# Design review: a helical minibinder against phosphoglucomutase

The target was a phosphoglucomutase from a bioreactor metagenome, possibly a single domain of the enzyme. The site was a surface of strands bearing hydrophobic and charged side chains, bordered by loops.

Target sequence: MLAAEACIAYGERGMTLADALEEIYETYGYFSESVKSYTLEGKEGMEQIAGCMQKLRMAPPEAFAAILVDEYEDYLSGERTHRGGEKSALALPKNDTLRWLLADESWIVIRPSGTEPKLKLYIGARAKTKAELDATLRQLMQDVDARLKGYLA

Starting binder, 76 residues: QSEIERKFRRAIEEVKKLLKKVKDRRARTLFMIIIRDFEDEFEYIVKNDDEDSEEKLEELFEELLEFAAEVRKANF

Predicted starting complex, target first:
């Protein structure tokens, strides 16, 4: 575990865990993620989720909360689309997953459940300060949540 | 706890060990999301124990093994 190895090294330098975490943030920036689930009902709910995924695929957003998308990944088609339209192949096994990688290193993952009428939204962000991080996560969640609620209706 | 439940839980732990070796952070992040979804689906099936639960768990287990095999083949 990388965290355990870091704690051992910092302990040998006479540092507390709090000191080690601050050094990591200064080196790598602040990061966090948010998760939201949208649970519908029955066969109709499964169809609404499939429709939502289709709408996202038909017109993938090019920005979220005014942050440009650098790469869009569709794991069913197996394609990564770069800003500007160039495509490349994805190496992962095919699955019903969409991921956007944003210019500020934030990312969005949208996946339906295989067994429930449930759609899962994952948002991750990184920023130089905690205040910027919290603002970015809030703005991204607000933008994506509004889009998903519209497509699921 | 049935035999398939024990196999599934063991396989999840083995996949998590594989994921700790993945160096590419973008790939590791997605793989961890996928594993959380496997865990969530597993817990849903166990909690809603019905007459189809064992078949559903076996199907989910086969999907997990396929995912694990792909992670092993890839150098990330």
């Amino acid at each position: 575990m990388l965290a355990a190895e870091a704690c051992i090294a910092y302990g040998e330098r006479g540092m507390t865990l709090a000191d080690a975490l601050e050094e990591i943030y200064e080196t790598y920036g602040y990061f966090s993620e948010s998760v939201k689930s949208y649970t519908l009902e029955g066969k109709e709910g499964m169809e609404q989720i499939a429709g939502c995924m289709q709408k996202l695929r038909m017109a993938p957003p090019e920005a979220f909360a005014a942050i440009l998308v650098d790469e869009y990944e569709d794991y069913l088609s197996g394609e990564r689309t770069h800003r500007g339209g160039e495509k490349s192949a994805l190496a992962l096994p095919k699955n019903d997953t969409l991921r956007w990688l944003l210019a500020d290193e934030s990312w969005i993952v949208i996946r339906p459940s295989g067994t429930e009428p449930k759609l899962k939204l994952y948002i991750g962000a990184r920023a130089k300060t905690k205040a910027e991080l919290d603002a970015t996560l809030r703005q991204l969640m607000q933008d994506v949540d509004a889009r998903l609620k519209g497509y699921l209706a | 706890q049935s035999e398939i439940e024990r196999k599934f839980r063991r396989a999840i732990e083995e996949v998590k060990k594989l994921l700790k070796k993945v160096k590419d952070r973008r790939a590791r992040t997605l793989f961890m999301i996928i594993i959380r979804d496997f865990e969530d689906e597993f817990e849903y099936i166990v909690k809603n124990d019905d007459e189809d639960s064992e078949e559903k768990l076996e199907e989910l287990f086969e999907e997990l093994l396929e995912f694990a095999a792909e992670v092993r083949k890839a150098n990330f």

At the start, the binder's helix 2 made most of the contacts, with a smaller contribution from helix 3 and the chain's end. All structures and effects on binding came from a predictive model's assessment of the interface, and none was measured.

## 1. D37G and Y44G

With D37G and Y44G in helix 2, predicted binding was essentially unchanged, and neither was kept. D37 had formed salt bridges with target R111 and K120 and a hydrogen bond to Y122, whereas glycine only grazed V35 and Y122. Position 44 lost target E116. The pose shifted, and new contacts, including binder I34 against target Y122, may have compensated.

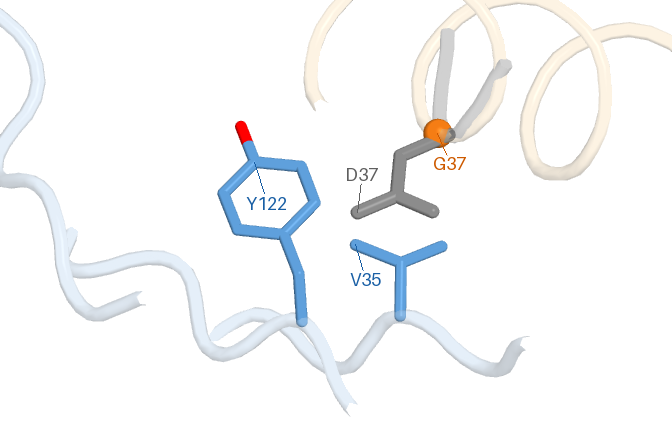
D37G near target V35 and Y122, with the old binder laid onto the new pose (old side chain gray, new orange, target residues blue). These views use one predicted model apiece and draw its polar contacts as dashes; the text counts only contacts that most of the models share.

## 2. L30I and E70M

L30I in helix 2 and E70M in helix 3 came out behind in the prediction. Isoleucine, which branches nearer the backbone than leucine, kept target Y75 but traded V109 for L92 and R99. Binder R26 lost its backbone hydrogen bond to target R99 and its contact with L101. Position 70 stayed against target P93, though either mutation could have been responsible.

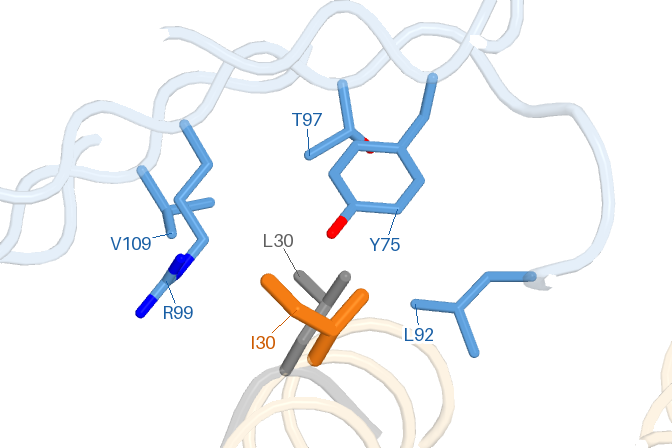
L30I among target Y75, L92, R99 and V109.

## 3. D37G and E63T

Pairing D37G with E63T in helix 3 improved predicted binding, giving a new best design so far. Glycine again gave up the salt bridges to target R111 and K120, while binder E41 settled against target G114 and T115. Position 63 had no lasting contact before or after. The contacts did not clearly explain the gain.

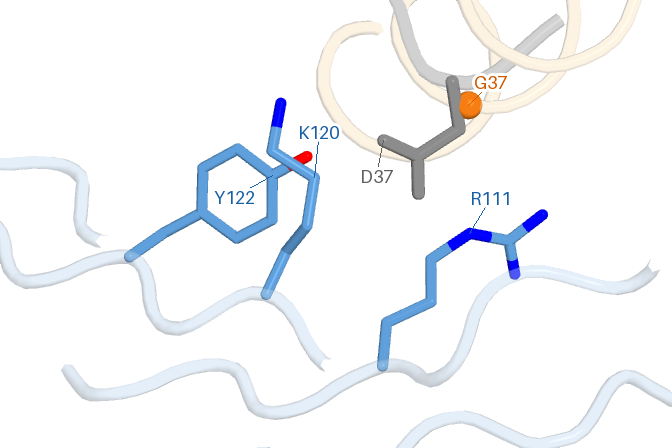
D37G beside target R111, K120 and Y122.

## 4. A27L and E41I

A27L and E41I, both in helix 2, were predicted to be severely damaging. A27 had lain just within reach of target R99, and E41 against G114 and T115. The variant could not be placed reliably, so its contacts were unknown. Crowding at 27 or the loss of a polar side chain at 41 were possible causes.

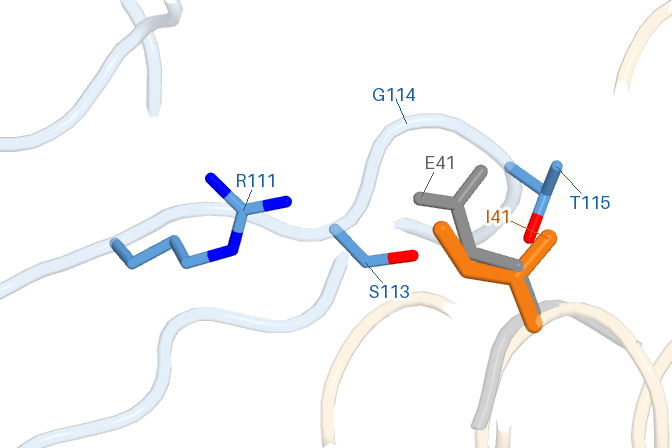
E41I near target R111, S113, G114 and T115, with the variant laid onto the earlier design's pose.

## 5. T29A, R36E and D40E

With T29A, R36E and D40E in helix 2, the modelled interaction got much stronger, and all three were carried forward. R36 had paired with target E33. In a shifted pose, E36 instead formed salt bridges with target R111 and K120 and a hydrogen bond to Y122. The longer acid at 40 reached R111 as well as K120.

A29 stayed on target W107, which binder R26 now also touched, having lost its salt bridge to target E71. A better charge match with the basic patch plausibly helped, although no mutation was tested alone.

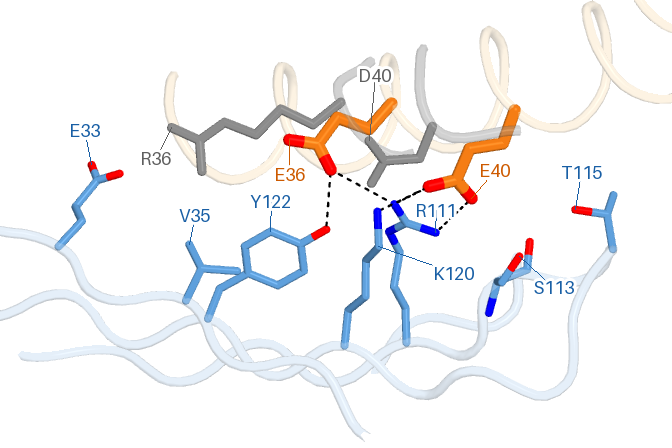
R36E and D40E with target E33, R111, K120 and Y122.

## 6. L30D and F67V

L30D in helix 2 and F67V in helix 3 sharply reduced predicted binding. L30 had rested on target Y75 and R99, and F67 on L92 and P93. No trustworthy pose emerged afterwards. Burying a charge at 30 was probably costly, and valine may have been too small to replace the aromatic ring.

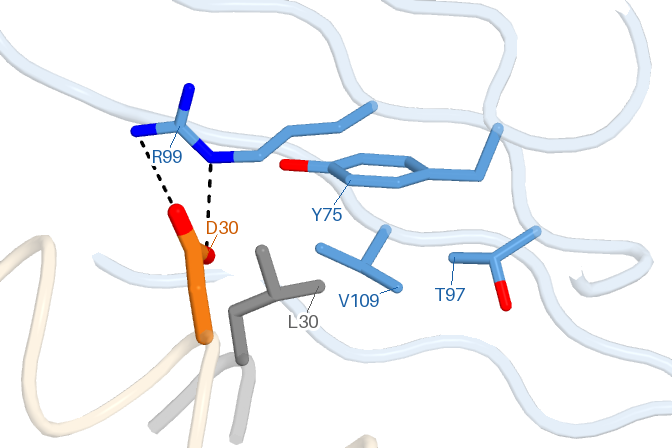
L30D with target Y75, T97, R99 and V109.

## 7. R26K and E70M

The variant carrying R26K in helix 2 and E70M came out behind in the prediction. Lysine preserved the backbone hydrogen bond to target R99 and the contact with W107 but lost L101 and E105, suggesting that arginine's broad, flat end offered more than charge. M70 added target P93 to A91 and L92, while binder T63 lost its contact with P93.

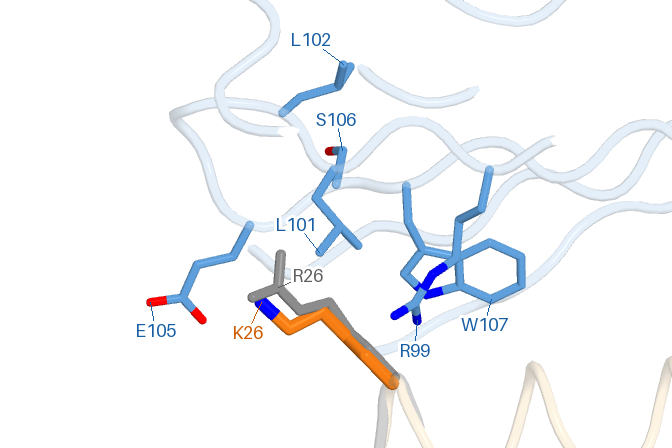
R26K beside target R99, L101, E105 and W107.

## 8. R26L and E70R

R26L and E70R were predicted to diminish binding greatly. Like lysine, leucine held on to target R99 and W107 without reaching L101 or E105. R70 made a hydrogen bond to the backbone of target A91 and lay against L92 and P93, and binder T63 again lost P93. Poorer packing at 26 and the charge reversal at 70 may both have contributed.

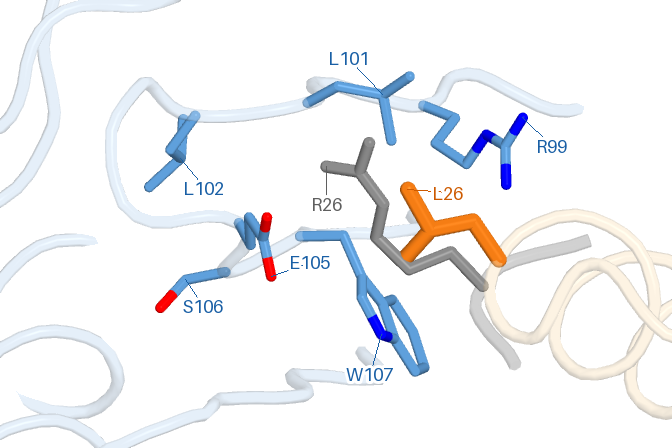
R26L beside target R99, L101, E105 and W107.

## 9. V15T and R25P

V15T in helix 1 and R25P in helix 2 were predicted to be tolerated, and the best design so far stayed as it was. Position 15 made no persistent target contact in either form. Proline retained only a trace of R25's contact with target F31, which suggested that this contact mattered little.

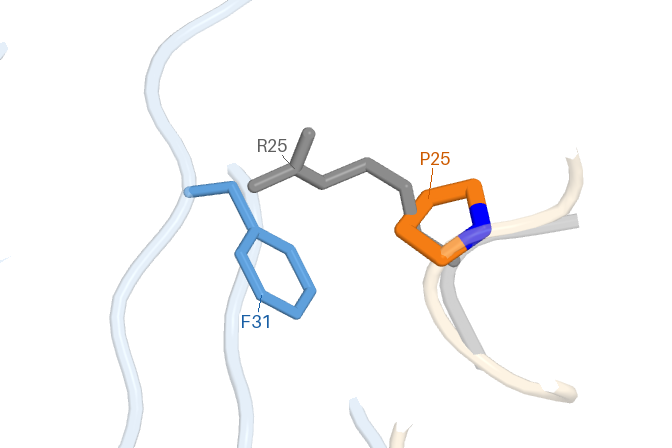
R25P next to target F31.

## 10. E66D and E70M

The modelled interaction got weaker with E66D and E70M in helix 3. Either acid at 66 only brushed target P93. Methionine moved position 70 from target A91 and L92 to L92 and P93, and binder T63 lost P93. Every variant containing E70M had fallen behind, casting suspicion on it, though it always had a partner mutation.

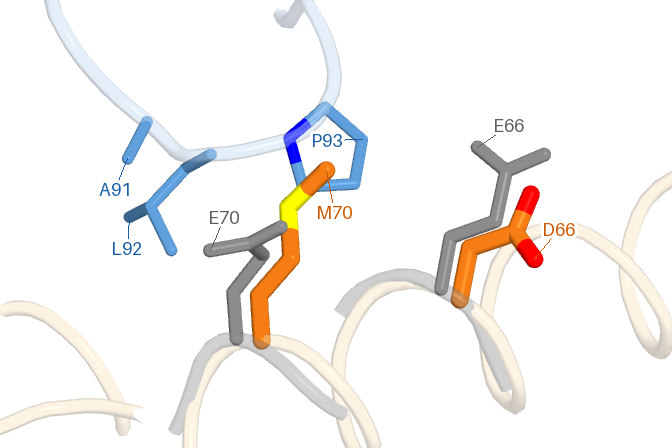
E70M and E66D along target A91, L92 and P93.

## 11. A27Q and I33W

A27Q and I33W in helix 2 came out far behind in the prediction. I33 had nestled among target W107, V109 and Y122, while A27 skimmed R99. The new pose was too uncertain to interpret. Tryptophan may have been too large for that space, but a cost from glutamine could not be excluded.

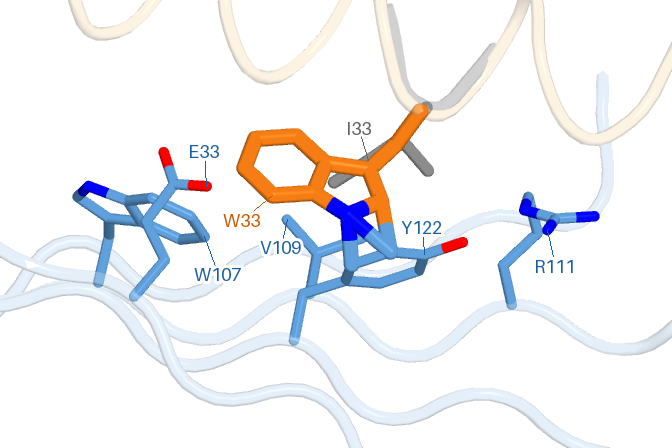
I33W among target W107, V109, R111 and Y122.

## 12. A27D and F38Y

A27D and F38Y in helix 2 were predicted to boost binding, and this variant became the best design so far. Aspartate turned a marginal contact with target R99 into a salt bridge, and binder L30 regained target V109. Y38 lightly touched target P93 and N95, where F38 had made no stable contact. The salt bridge seemed the likelier cause, but the mutations were not separated.

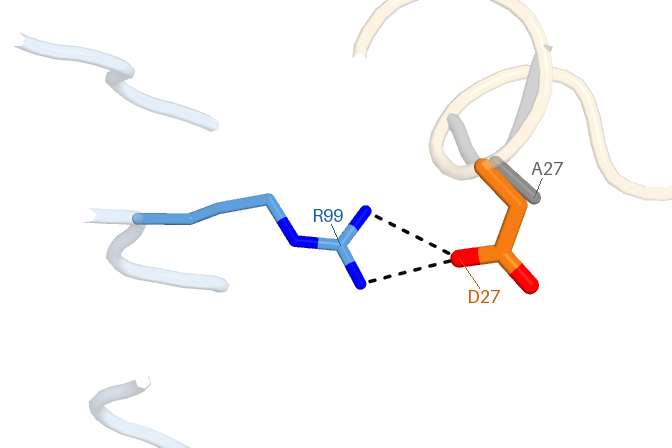
A27D next to target R99.

## 13. L30D and Y38L

Predicted binding was greatly reduced by L30D and Y38L in helix 2. L30 had sat against target Y75, R99 and V109, whereas Y38 had been peripheral. As in variant 6, the binder had no dependable placement. The same result with different partner mutations pointed to aspartate being unsuited to this largely hydrophobic spot.

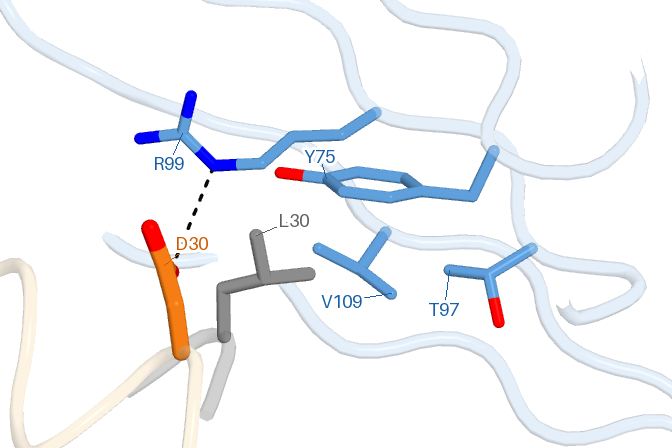
L30D with target Y75, T97, R99 and V109.

## 14. I34L and D49N

I34L in helix 2 and D49N in a loop left predicted binding about the same and were not adopted. Leucine kept isoleucine's contact with target N95 and added T97, while position 49 remained without a regular partner. Position 34 appeared to accept either aliphatic shape.

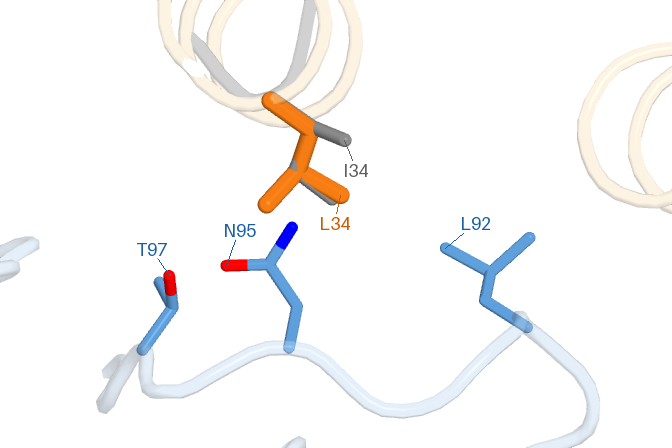
I34L near target L92, N95 and T97.

## 15. R26W, E36R and E70Y

Together, R26W, E36R and E70Y made the modelled interaction much weaker. Arginine at 36 lost the salt bridge to target R111 and the hydrogen bond to Y122. Binder E40 also lost R111, which paired with binder E41 instead. W26 gave up target L101, and Y70 spread over A91, L92 and P93 as binder T63 and F67 left P93. A positive charge near the basic patch was a plausible part of the cost.

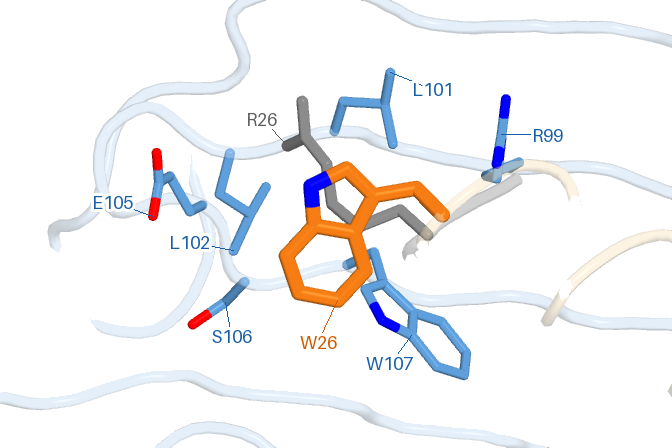
R26W beside target R99, L101, E105 and W107.

## 16. I33N, E36V and T63V

I33N and E36V in helix 2, with T63V in helix 3, were predicted to be damaging. N33 gained a hydrogen bond to target E33 and kept Y122, but lost W107, V109 and R111. V36 could not reproduce the polar bonds to target R111 and Y122, and V63 lost P93. New salt bridges from binder E40 and E41, to target K118 and R111 respectively, apparently did not make up the difference.

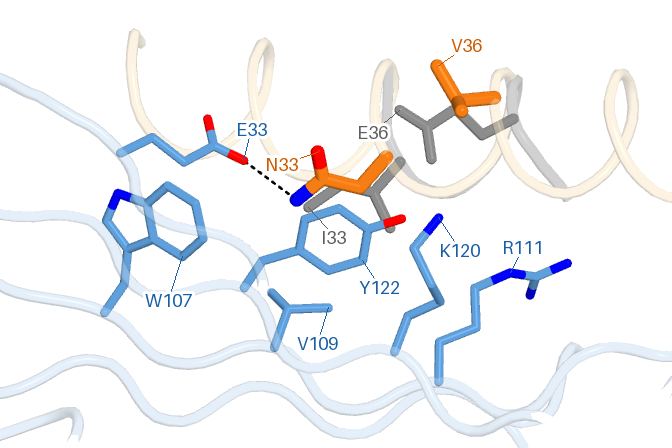
I33N and E36V with target E33, W107, V109, R111 and Y122.

## 17. L30Y and E36W

L30Y and E36W in helix 2 came out far behind in the prediction. The pose shifted, with tyrosine keeping target Y75 but leaving R99 and V109 for L92, T97 and a hydrogen bond to the P93 backbone. W36 merely grazed target Y122, and the salt bridges from positions 36 and 40 to target R111 disappeared. Added bulk and lost charge probably both played a part.

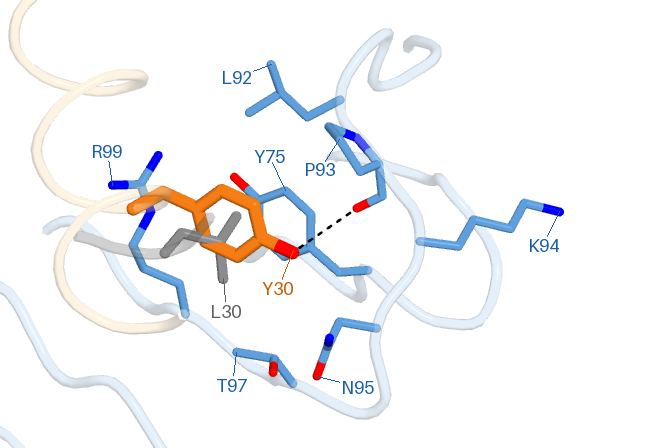
L30Y among target Y75, L92, P93, T97 and R99.

## The final design and what the target wants

The best design overall was variant 12, far ahead of the start in predicted binding and with a confidently modelled interface. It carried A27D, T29A, R36E, D37G, F38Y, D40E and E63T.

Final sequence: QSEIERKFRRAIEEVKKLLKKVKDRRDRALFMIIIEGYEEEFEYIVKNDDEDSEEKLEELFETLLEFAAEVRKANF

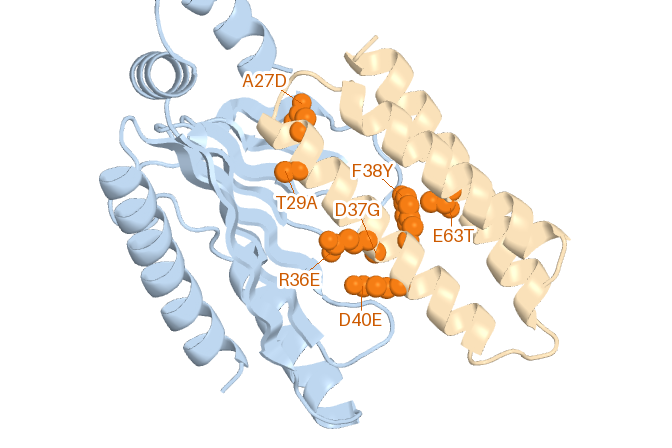
The final complex, with the target pale blue, the binder pale orange and side chains that differ from the start as orange spheres.

The predictions favored a helix 2 with a hydrophobic center flanked by acids, although each preference was inferred from combined mutations. At the center, medium-sized aliphatic side chains fitted best: L30 against target Y75, R99 and V109, and I33 against target W107, V109, R111 and Y122. On one side, E36 and E40 engaged the target patch of R111, K120 and Y122. On the other, D27 paired with target R99, and R26 lay across target L101, E105 and W107. In helix 3, T63, F67 and E70 covered the target loop from A91 to P93.

Binder positions 15, 25, 34 and 49 tolerated the substitutions tried, and the original salt bridges at 37 were dispensable. The predictions disfavored variants with polar or bulky aromatic residues at 30 or 33, a basic or hydrophobic residue at 36, leucine or glutamine at 27, or a replacement for R26 or E70. Extra contacts at the edges did not rescue predicted binding when the central packing or charge pairing was lost.